# A nanobody against the S1 domain of exoribonuclease 2

Our starting design was a nanobody set against the strands and neighbouring loops of the S1 motif domain of exoribonuclease 2 from Vibrio vulnificus. Every structure and binding outcome here was computed, not measured.

The target: QTLFTGEIFDINRAGMRIRLLENGAAAFIPGSLIIDNKERIECNGDLGTVSIDKEVVYKLGDVLEVVLADVNQENRSLVAKPT

The starting nanobody: DVQLVESGGGLVQPGGSLRLSCAASESILSKMLLAWYRQGPGEQRELVAVINVQGITRYADSVKGRFTISRDNAKNMVYLLMSNLRPEDTAVYYCNRGNRNPWGQGTQVTVSS

Predicted structure:
């Protein structure tokens, strides 16, 4: 699988939007692909943070390694998953 | 998992320079994203600079033009060259694979006259 580097530019309740450094493309990381347990994760758009077990793990401007998971045909977006 | 160790911190006067080093226990730093973070007194840890596998770099706005991240694959090292240091750069500096546990102990940088 090809590795990409994403820079987080937006956070909402559903997850994180990232910009790939390699090609400038935008992708979405759903909270369920960060951790498959919705009770442990909080994506807070007002604070610009993602927390796991009440500990901030990501915030706006952070970078992470991702792989592309799939293309969302309904809204023509790329989906990414943290490695 | 890979153990990352920070070094090179110290006391420096404003306007001075330091080079921080990030070493790994295994020769894999050329195959991973590496980033420098810093944490000042009473503050959250914040991203300072990143370098990815392809050598693409990004910097926090507060350090652009003053800090340079680099990788030396032959020595299996990642560096942060800090120039024109200011008192507000005082912090514990950490290298990490992108905000992932575990964190190292960091290296203290103190900019003071």
């Amino acid at each position: 699988q090809t590795l990409f580097t994403g820079e987080i530019f937006d956070i909402n309740r559903a997850g994180m939007r990232i910009r790939l450094l390699e090609n400038g493309a935008a992708a979405f990381i759903p909270g369920s692909l960060i951790i498959d347990n919705k009770e442990r994760i909080e994506c807070n758009g007002d604070l610009g943070t993602v927390s796991i077990d009440k500990e901030v793990v990501y915030k706006l401007g952070d970078v992470l390694e991702v792989v592309l998971a799939d293309v969302n045909q309904e809204n023509r977006s790329l989906v990414a998953k943290p490695t | 998992d890979v153990q990352l160790v920070e070094s090179g911190g110290g006391l420096v006067q404003p306007g001075g320079s330091l080079r921080l080093s990030c070493a790994a226990s295994e020769s894999i730093l050329s195959k991973m994203l590496l980033a420098w973070y810093r944490q000042g007194p009473g503050e959250q840890r914040e991203l300072v600079a990143v370098i990815n596998v392809q050598g693409i770099t990004r910097y926090a706005d507060s350090v652009k033009g003053r800090f340079t991240i680099s990788r030396d694959n032959a020595k299996n090292m990642v560096y942060l060259l800090m120039s024109n240091l200011r008192p507000e750069d005082t912090a514990v500096y950490y290298c990490n694979r992108g905000n992932r546990n575990p964190w190292g102990q960091g290296t203290q940088v103190t900019v003071s006259s």

Residues are numbered sequentially along each chain, without an antibody scheme. From CDR1, the binder's Leu33 lay against the target's Thr5, Val63 and Glu65. From CDR2, Asn52 hydrogen-bonded to the target's Thr5 and Glu22, while Arg58 formed a salt bridge with its Glu7 and leaned on its Leu21. Each round changed the binder and compared it with the working design, the best one so far.

## CDR2 and the target's Thr5 and Glu22

We began with Asn52→Glu, Arg58→Lys and Asn99→Asp, and predicted affinity fell. The variant could not be placed reliably on the target. Asn52 had bonded to the target's Glu22 and Asn99 had grazed its Asp62, so both new acids may have met like charges, though no single change could be blamed.

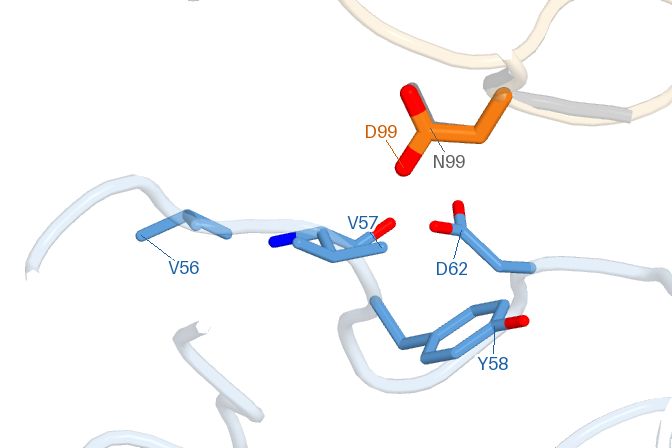
Asn99→Asp laid onto the earlier pose near the target's Val56, Val57, Tyr58 and Asp62, with the old side chain gray, the new one orange and the target's residues blue. In every panel, a dashed line is a polar contact in that particular model; the description keeps to bonds found in a majority of the models.

Asn52→Arg, on its own, seemed in the model to strongly disfavor complex formation. The hydrogen bonds to the target's Thr5 and Glu22 gave way to no dependable pose. A positive charge might look attractive beside a glutamate, but arginine was probably too long for the space.

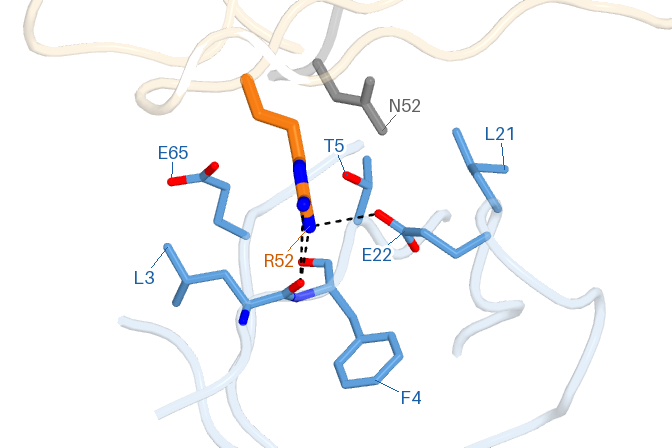
Asn52→Arg near the target's Thr5, Leu21 and Glu22.

As far as predicted binding went, Val50→Gly was highly detrimental. This CDR2 valine had only brushed the target's Val63, yet without it no convincing complex formed. Glycine may have left a cavity or loosened the strand leading into the loop.

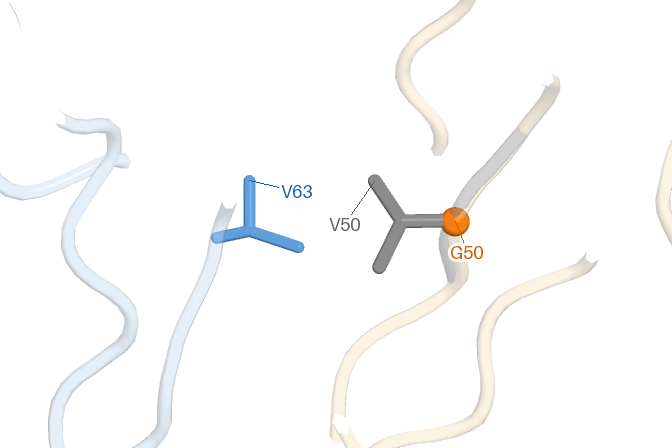
Val50→Gly laid onto the earlier pose beside the target's Val63.

## CDR1 and the neighbouring loops

The variant with Leu29→Ile and Leu34→Val was predicted to gain affinity, and it became the working design. Neither CDR1 position had a lasting contact with the target before or after, so contacts did not explain the gain. The pair may have subtly reshaped the loop.

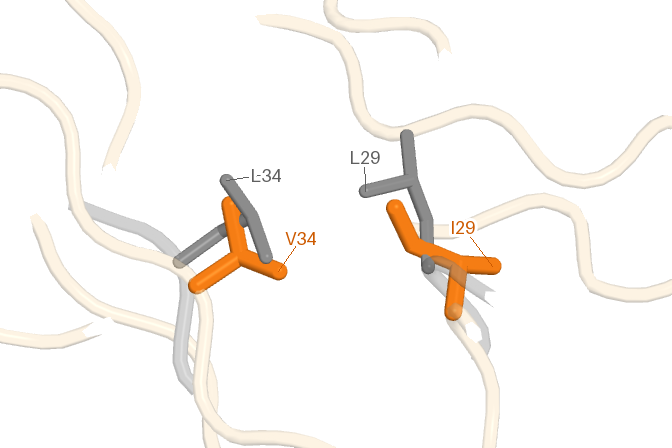
Leu29→Ile and Leu34→Val, with no target residue close enough to draw.

The computed call for Leu33→His with Asn52→Ile was a loss, and we set them aside. The binder shifted. Leu33 had touched the target's Thr5 and made a backbone hydrogen bond to its Glu65; histidine instead met its Glu7 and Val63 and bonded to its Gly61 backbone. Ile52 traded asparagine's hydrogen bonds for contact with the target's Val63, and the binder's Ile56 left the target's Glu22. The new contacts apparently did not repay the old.

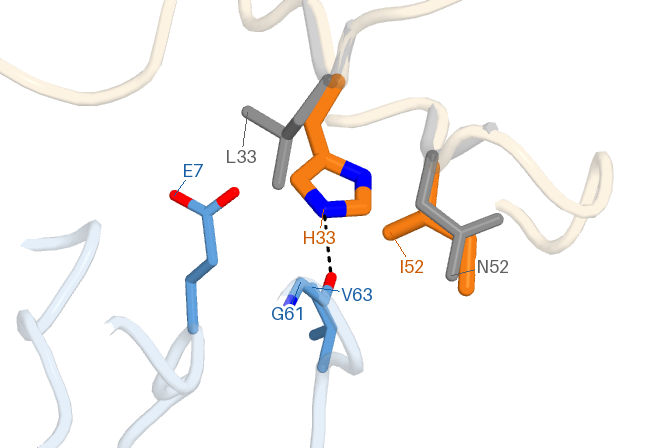
Leu33→His and Asn52→Ile near the target's Glu7, Gly61 and Val63, with the old binder laid onto the new pose.

Following Gln54→Ile, Ile56→Val and Arg97→Tyr, the binder was expected to hold much less tightly. No reliable pose remained. Gln54 had skimmed the target's Glu22, Ile56 had covered its Leu21 and Glu22, and Arg97 in CDR3 had paired with its Glu65. Losing that salt bridge was a plausible cause, but it was not tested alone.

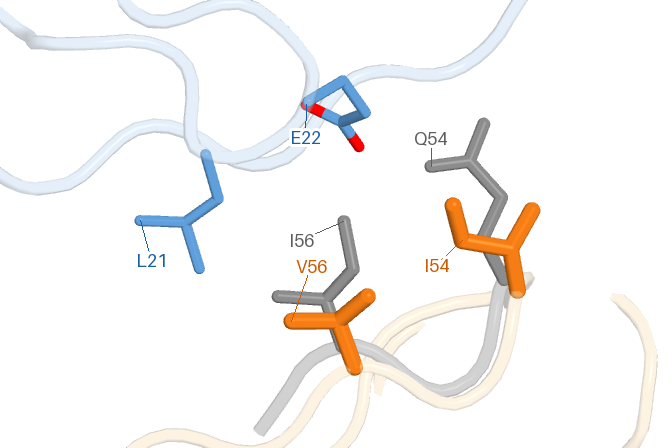
Ile56→Val and Gln54→Ile laid onto the earlier pose near the target's Leu21 and Glu22.

## CDR3 and the target's Glu55 and Glu65

For Asn101→Arg, predicted affinity rose, and we carried the change forward. The asparagine had made no persistent contact. Arginine reached the target's Glu55, lying against it in a salt bridge, and hydrogen-bonded to the target's Val56 backbone. The binder's Arg100 also gained a salt bridge to the target's Glu65. A long, positive side chain appeared to suit this acidic surface.

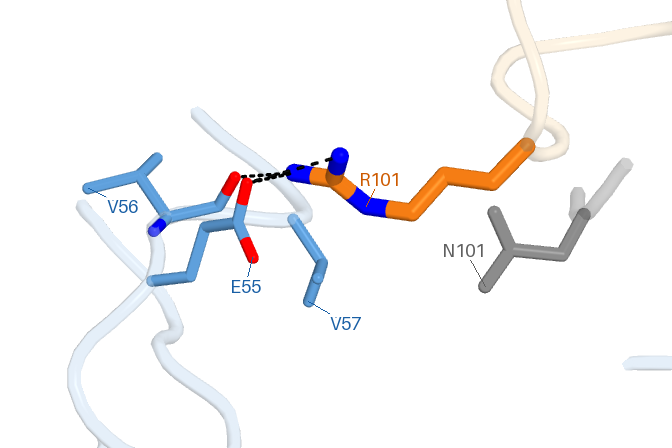
Asn101→Arg with the target's Glu55, Val56 and Val57.

Together, Leu33→Glu, Ile56→Val and Arg97→Met were modelled to strongly disfavor the complex. The variant found no settled position. Leu33 had rested on the target's Thr5 and Glu65, Ile56 on its Leu21 and Glu22, and Arg97 lightly on its Glu65. Adding an acid and removing a positive charge beside that glutamate may have caused repulsion.

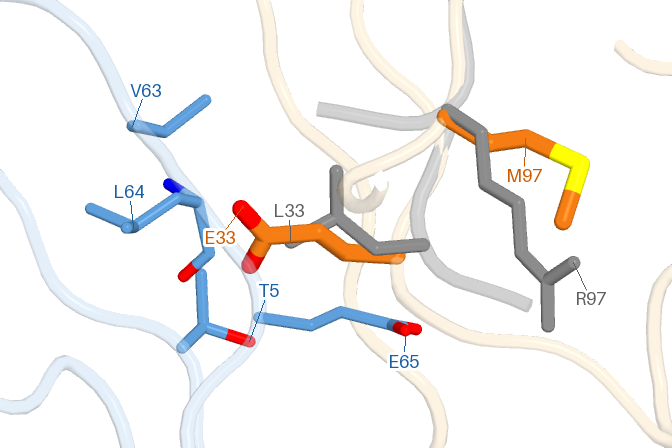
Leu33→Glu and Arg97→Met laid onto the earlier pose near the target's Thr5, Val63, Leu64 and Glu65.

## Position 52 and the target's Leu21

Asn52→Phe was very detrimental to computed binding. Again the model could not place the binder with confidence. The ring could not replace asparagine's hydrogen bonds to the target's Thr5 and Glu22 and, like arginine, was probably too bulky.

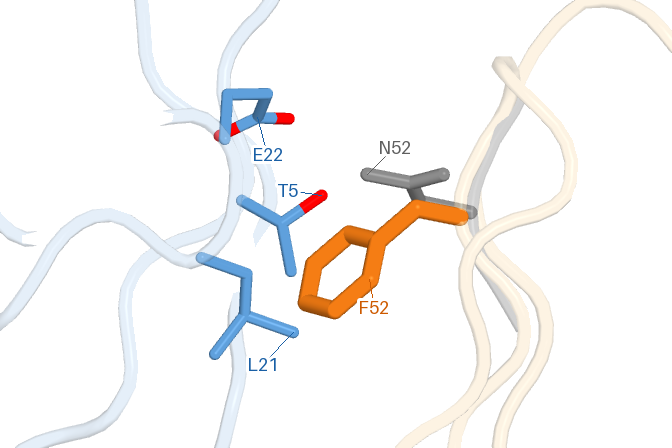
Asn52→Phe laid onto the earlier pose near the target's Thr5, Leu21 and Glu22.

The Asn52→Thr variant was expected to gain affinity, and it took over as the working design. Threonine gave up those same hydrogen bonds and nestled against the target's Thr5 and Leu21, suggesting that compact size mattered more than the bonds. The binder's framework Tyr37 gained a hydrogen bond to the target's Val63 backbone. The gain came despite losing Leu33's backbone bond to the target's Glu65, Ile56's contact with its Leu21 and Arg101's packing against its Glu55.

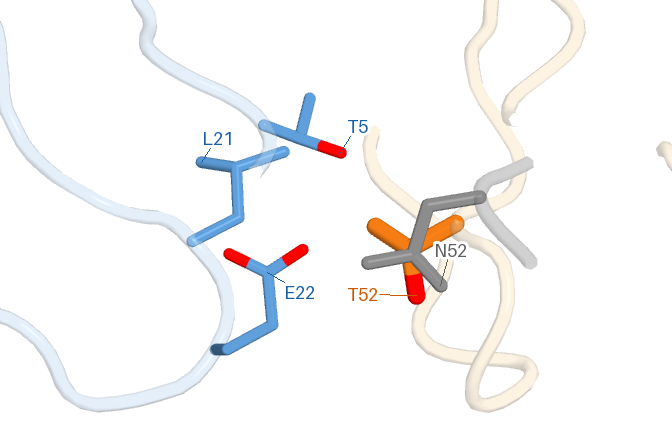
Asn52→Thr with the target's Thr5, Leu21 and Glu22.

For Thr52→Gln, Arg58→Met and Arg100→Tyr, the predicted call was a large loss. No trustworthy pose emerged. The changes lengthened the snug residue at 52 and removed the charges behind two salt bridges, from Arg58 to the target's Glu7 and from Arg100 to its Glu65. Arg100 had also bonded to the target's Thr83. Any of these could have mattered.

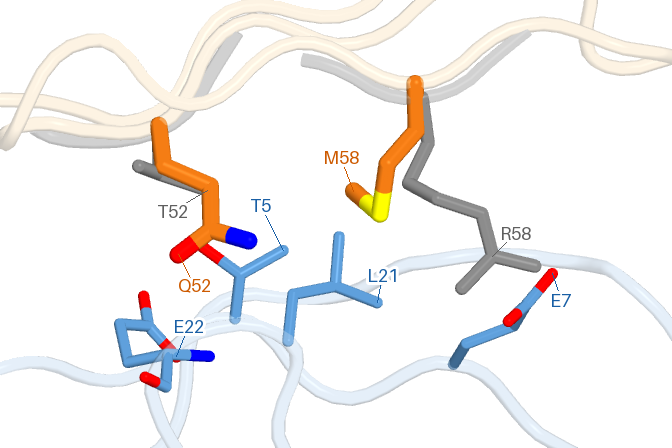
Thr52→Gln and Arg58→Met laid onto the earlier pose near the target's Thr5, Glu7, Leu21 and Glu22.

## The surface between the target's Glu7 and Glu65

Following Leu33→Ala, Ile56→Val and Arg58→Lys, the binder was predicted to hold more tightly, and we kept all three. Ala33 still touched the target's Thr5 and Glu65 and restored the backbone bond to the latter. Position 56 moved from the target's Glu22 to its Leu21, while the binder's Gln54 settled against that glutamate. Lys58 preserved the salt bridge to the target's Glu7 and the contact with its Leu21.

Smaller side chains may have allowed a closer fit, though none could take sole credit. Notice that Val56 and Lys58 had both appeared in losing combinations, so those losses had not ruled them out.

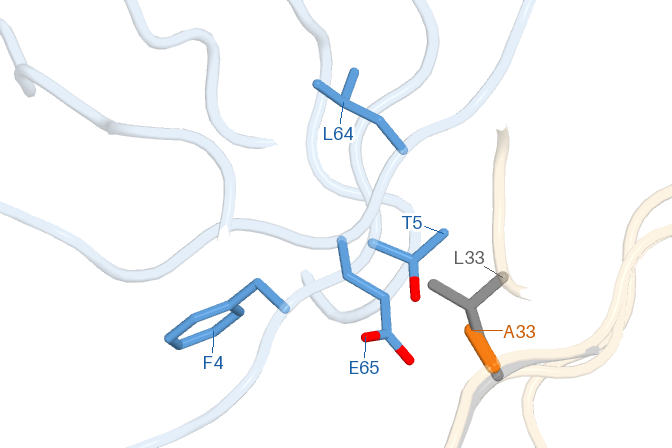
Leu33→Ala with the target's Phe4, Thr5, Leu64 and Glu65.

With Thr52→Ile, Lys58→Met and Arg97→Tyr, computed affinity fell sharply. Ile52 and Met58 touched the same target residues as their predecessors, but the salt bridge to the target's Glu7 vanished, and Tyr97 abandoned its Glu65. The binder's Ala33 and Gln54 also lost contacts, while Asn99 gained some at the target's Val57 and Leu64. Packing apparently could not replace the charge pairs.

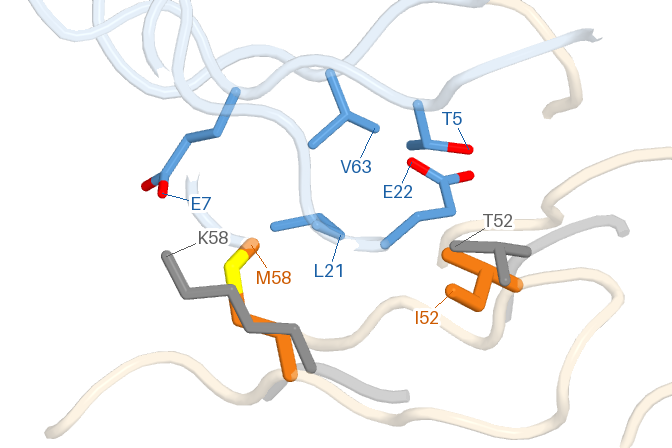
Thr52→Ile and Lys58→Met with the target's Thr5, Glu7, Leu21, Glu22 and Val63.

Gly55→Asp seemed, in the prediction, to weigh heavily against complex formation. The glycine had no stable target contact, so no lost contact explained why the pose became uncertain. The CDR2 turn may need glycine's backbone freedom, or the acidic target may have repelled the aspartate.

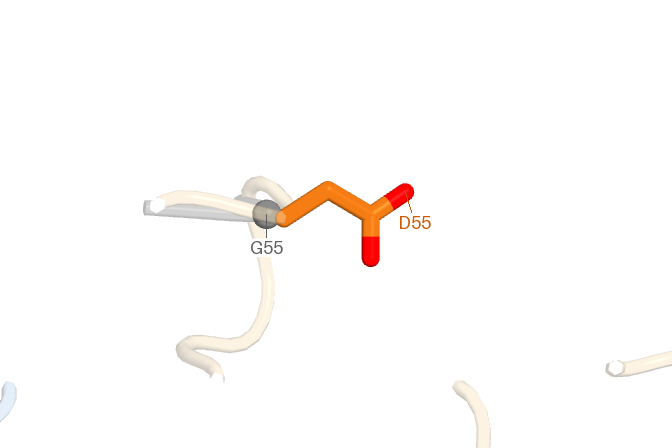
Gly55→Asp laid onto the earlier pose, with no target residue close enough to draw.

## The loops around the rim

For predicted binding, Gln54→Arg with Arg101→Tyr was highly detrimental. The binder moved. Gln54 had bonded to the target's Leu3 backbone and touched its Glu22; arginine instead paired with its Glu65. Tyr101 lost arginine's hold on the target's Glu55 and Val57. The framework's Tyr37 and Arg45 lost hydrogen bonds, and Ala33 left the target's Thr5. The new salt bridge seemed poor compensation.

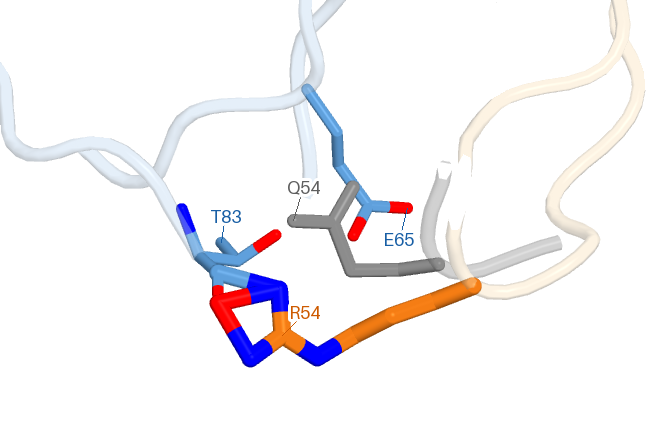
Gln54→Arg near the target's Glu65 and Thr83, with the old binder laid onto the new pose.

The Ile28→Ser variant was expected to lose affinity and was not kept. Neither side chain engaged the target. Even so, the binder's Ala33, Tyr37 and Gln54 lost packing against the target's Glu65, Asp62 and Glu22, respectively, while Asn99 gained a bond to its Val57 backbone. Isoleucine may have helped support CDR1.

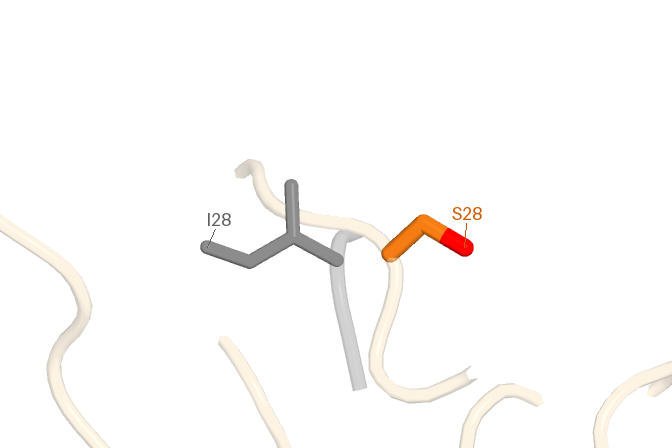
Ile28→Ser, with no target residue close enough to draw.

The modelled call for Asn99→His with Arg100→Gly was a large loss. Asn99 had lain against the target's Tyr58 and Asp62, bonding to the latter, and Arg100 had held its Glu65 and Thr83. Neither replacement kept a regular contact. The binder shifted, with Ala33 leaving the target's Glu65 and Tyr37 its Asp62, suggesting that this stretch of CDR3 had anchored the pose.

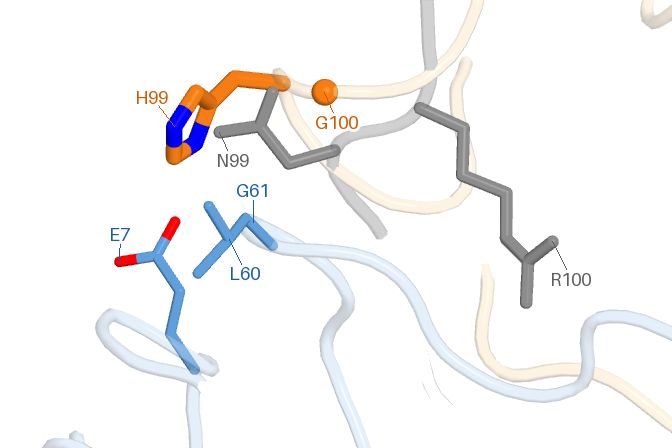
Asn99→His and Arg100→Gly near the target's Glu7, Leu60 and Gly61, with the old binder laid onto the new pose.

## The whole interface

The best design carried Leu29→Ile, Leu33→Ala, Leu34→Val, Asn52→Thr, Ile56→Val, Arg58→Lys and Asn101→Arg. It had a confidently modelled interface and was predicted to bind far better than the start.

Its sequence: DVQLVESGGGLVQPGGSLRLSCAASESIISKMAVAWYRQGPGEQRELVAVITVQGVTKYADSVKGRFTISRDNAKNMVYLLMSNLRPEDTAVYYCNRGNRRPWGQGTQVTVSS

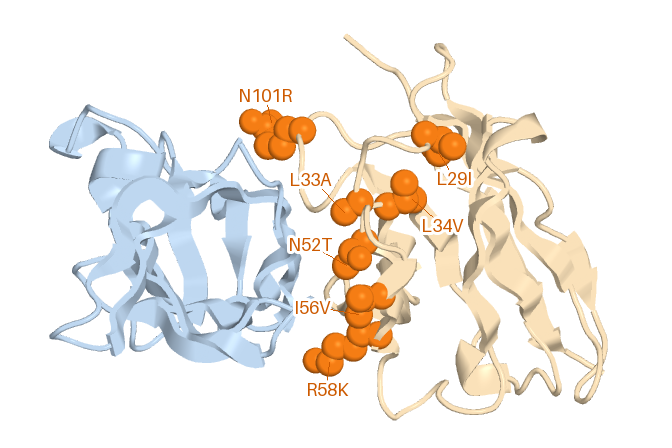
The final complex, with the target pale blue, the binder pale orange and side chains that differ from the start as orange spheres.

So what did this target want? The predictions favored positive side chains facing its acids: the binder's Lys58 at Glu7, Arg97 and Arg100 at Glu65, Arg101 at Glu55, and framework Arg45 at Asp62.

Between those charges, they favored compact residues, with the binder's Ala33, Thr52 and Val56 over the patch formed by the target's Thr5, Leu21 and Glu65, and its Leu47 and Val50 against the target's Val63. Hydrogen bonds completed the fit, from the binder's Tyr37, Arg45 and Gln54 to the target's backbone and from Asn99 to its Asp62.

The predictions argued against bulk at binder position 52, and against replacing Val50, Gly55 or Ile28 with the residues tried, however little they touched the target. They also disfavored adding acids or trading salt bridges for neutral side chains, although that evidence came mostly from combined changes.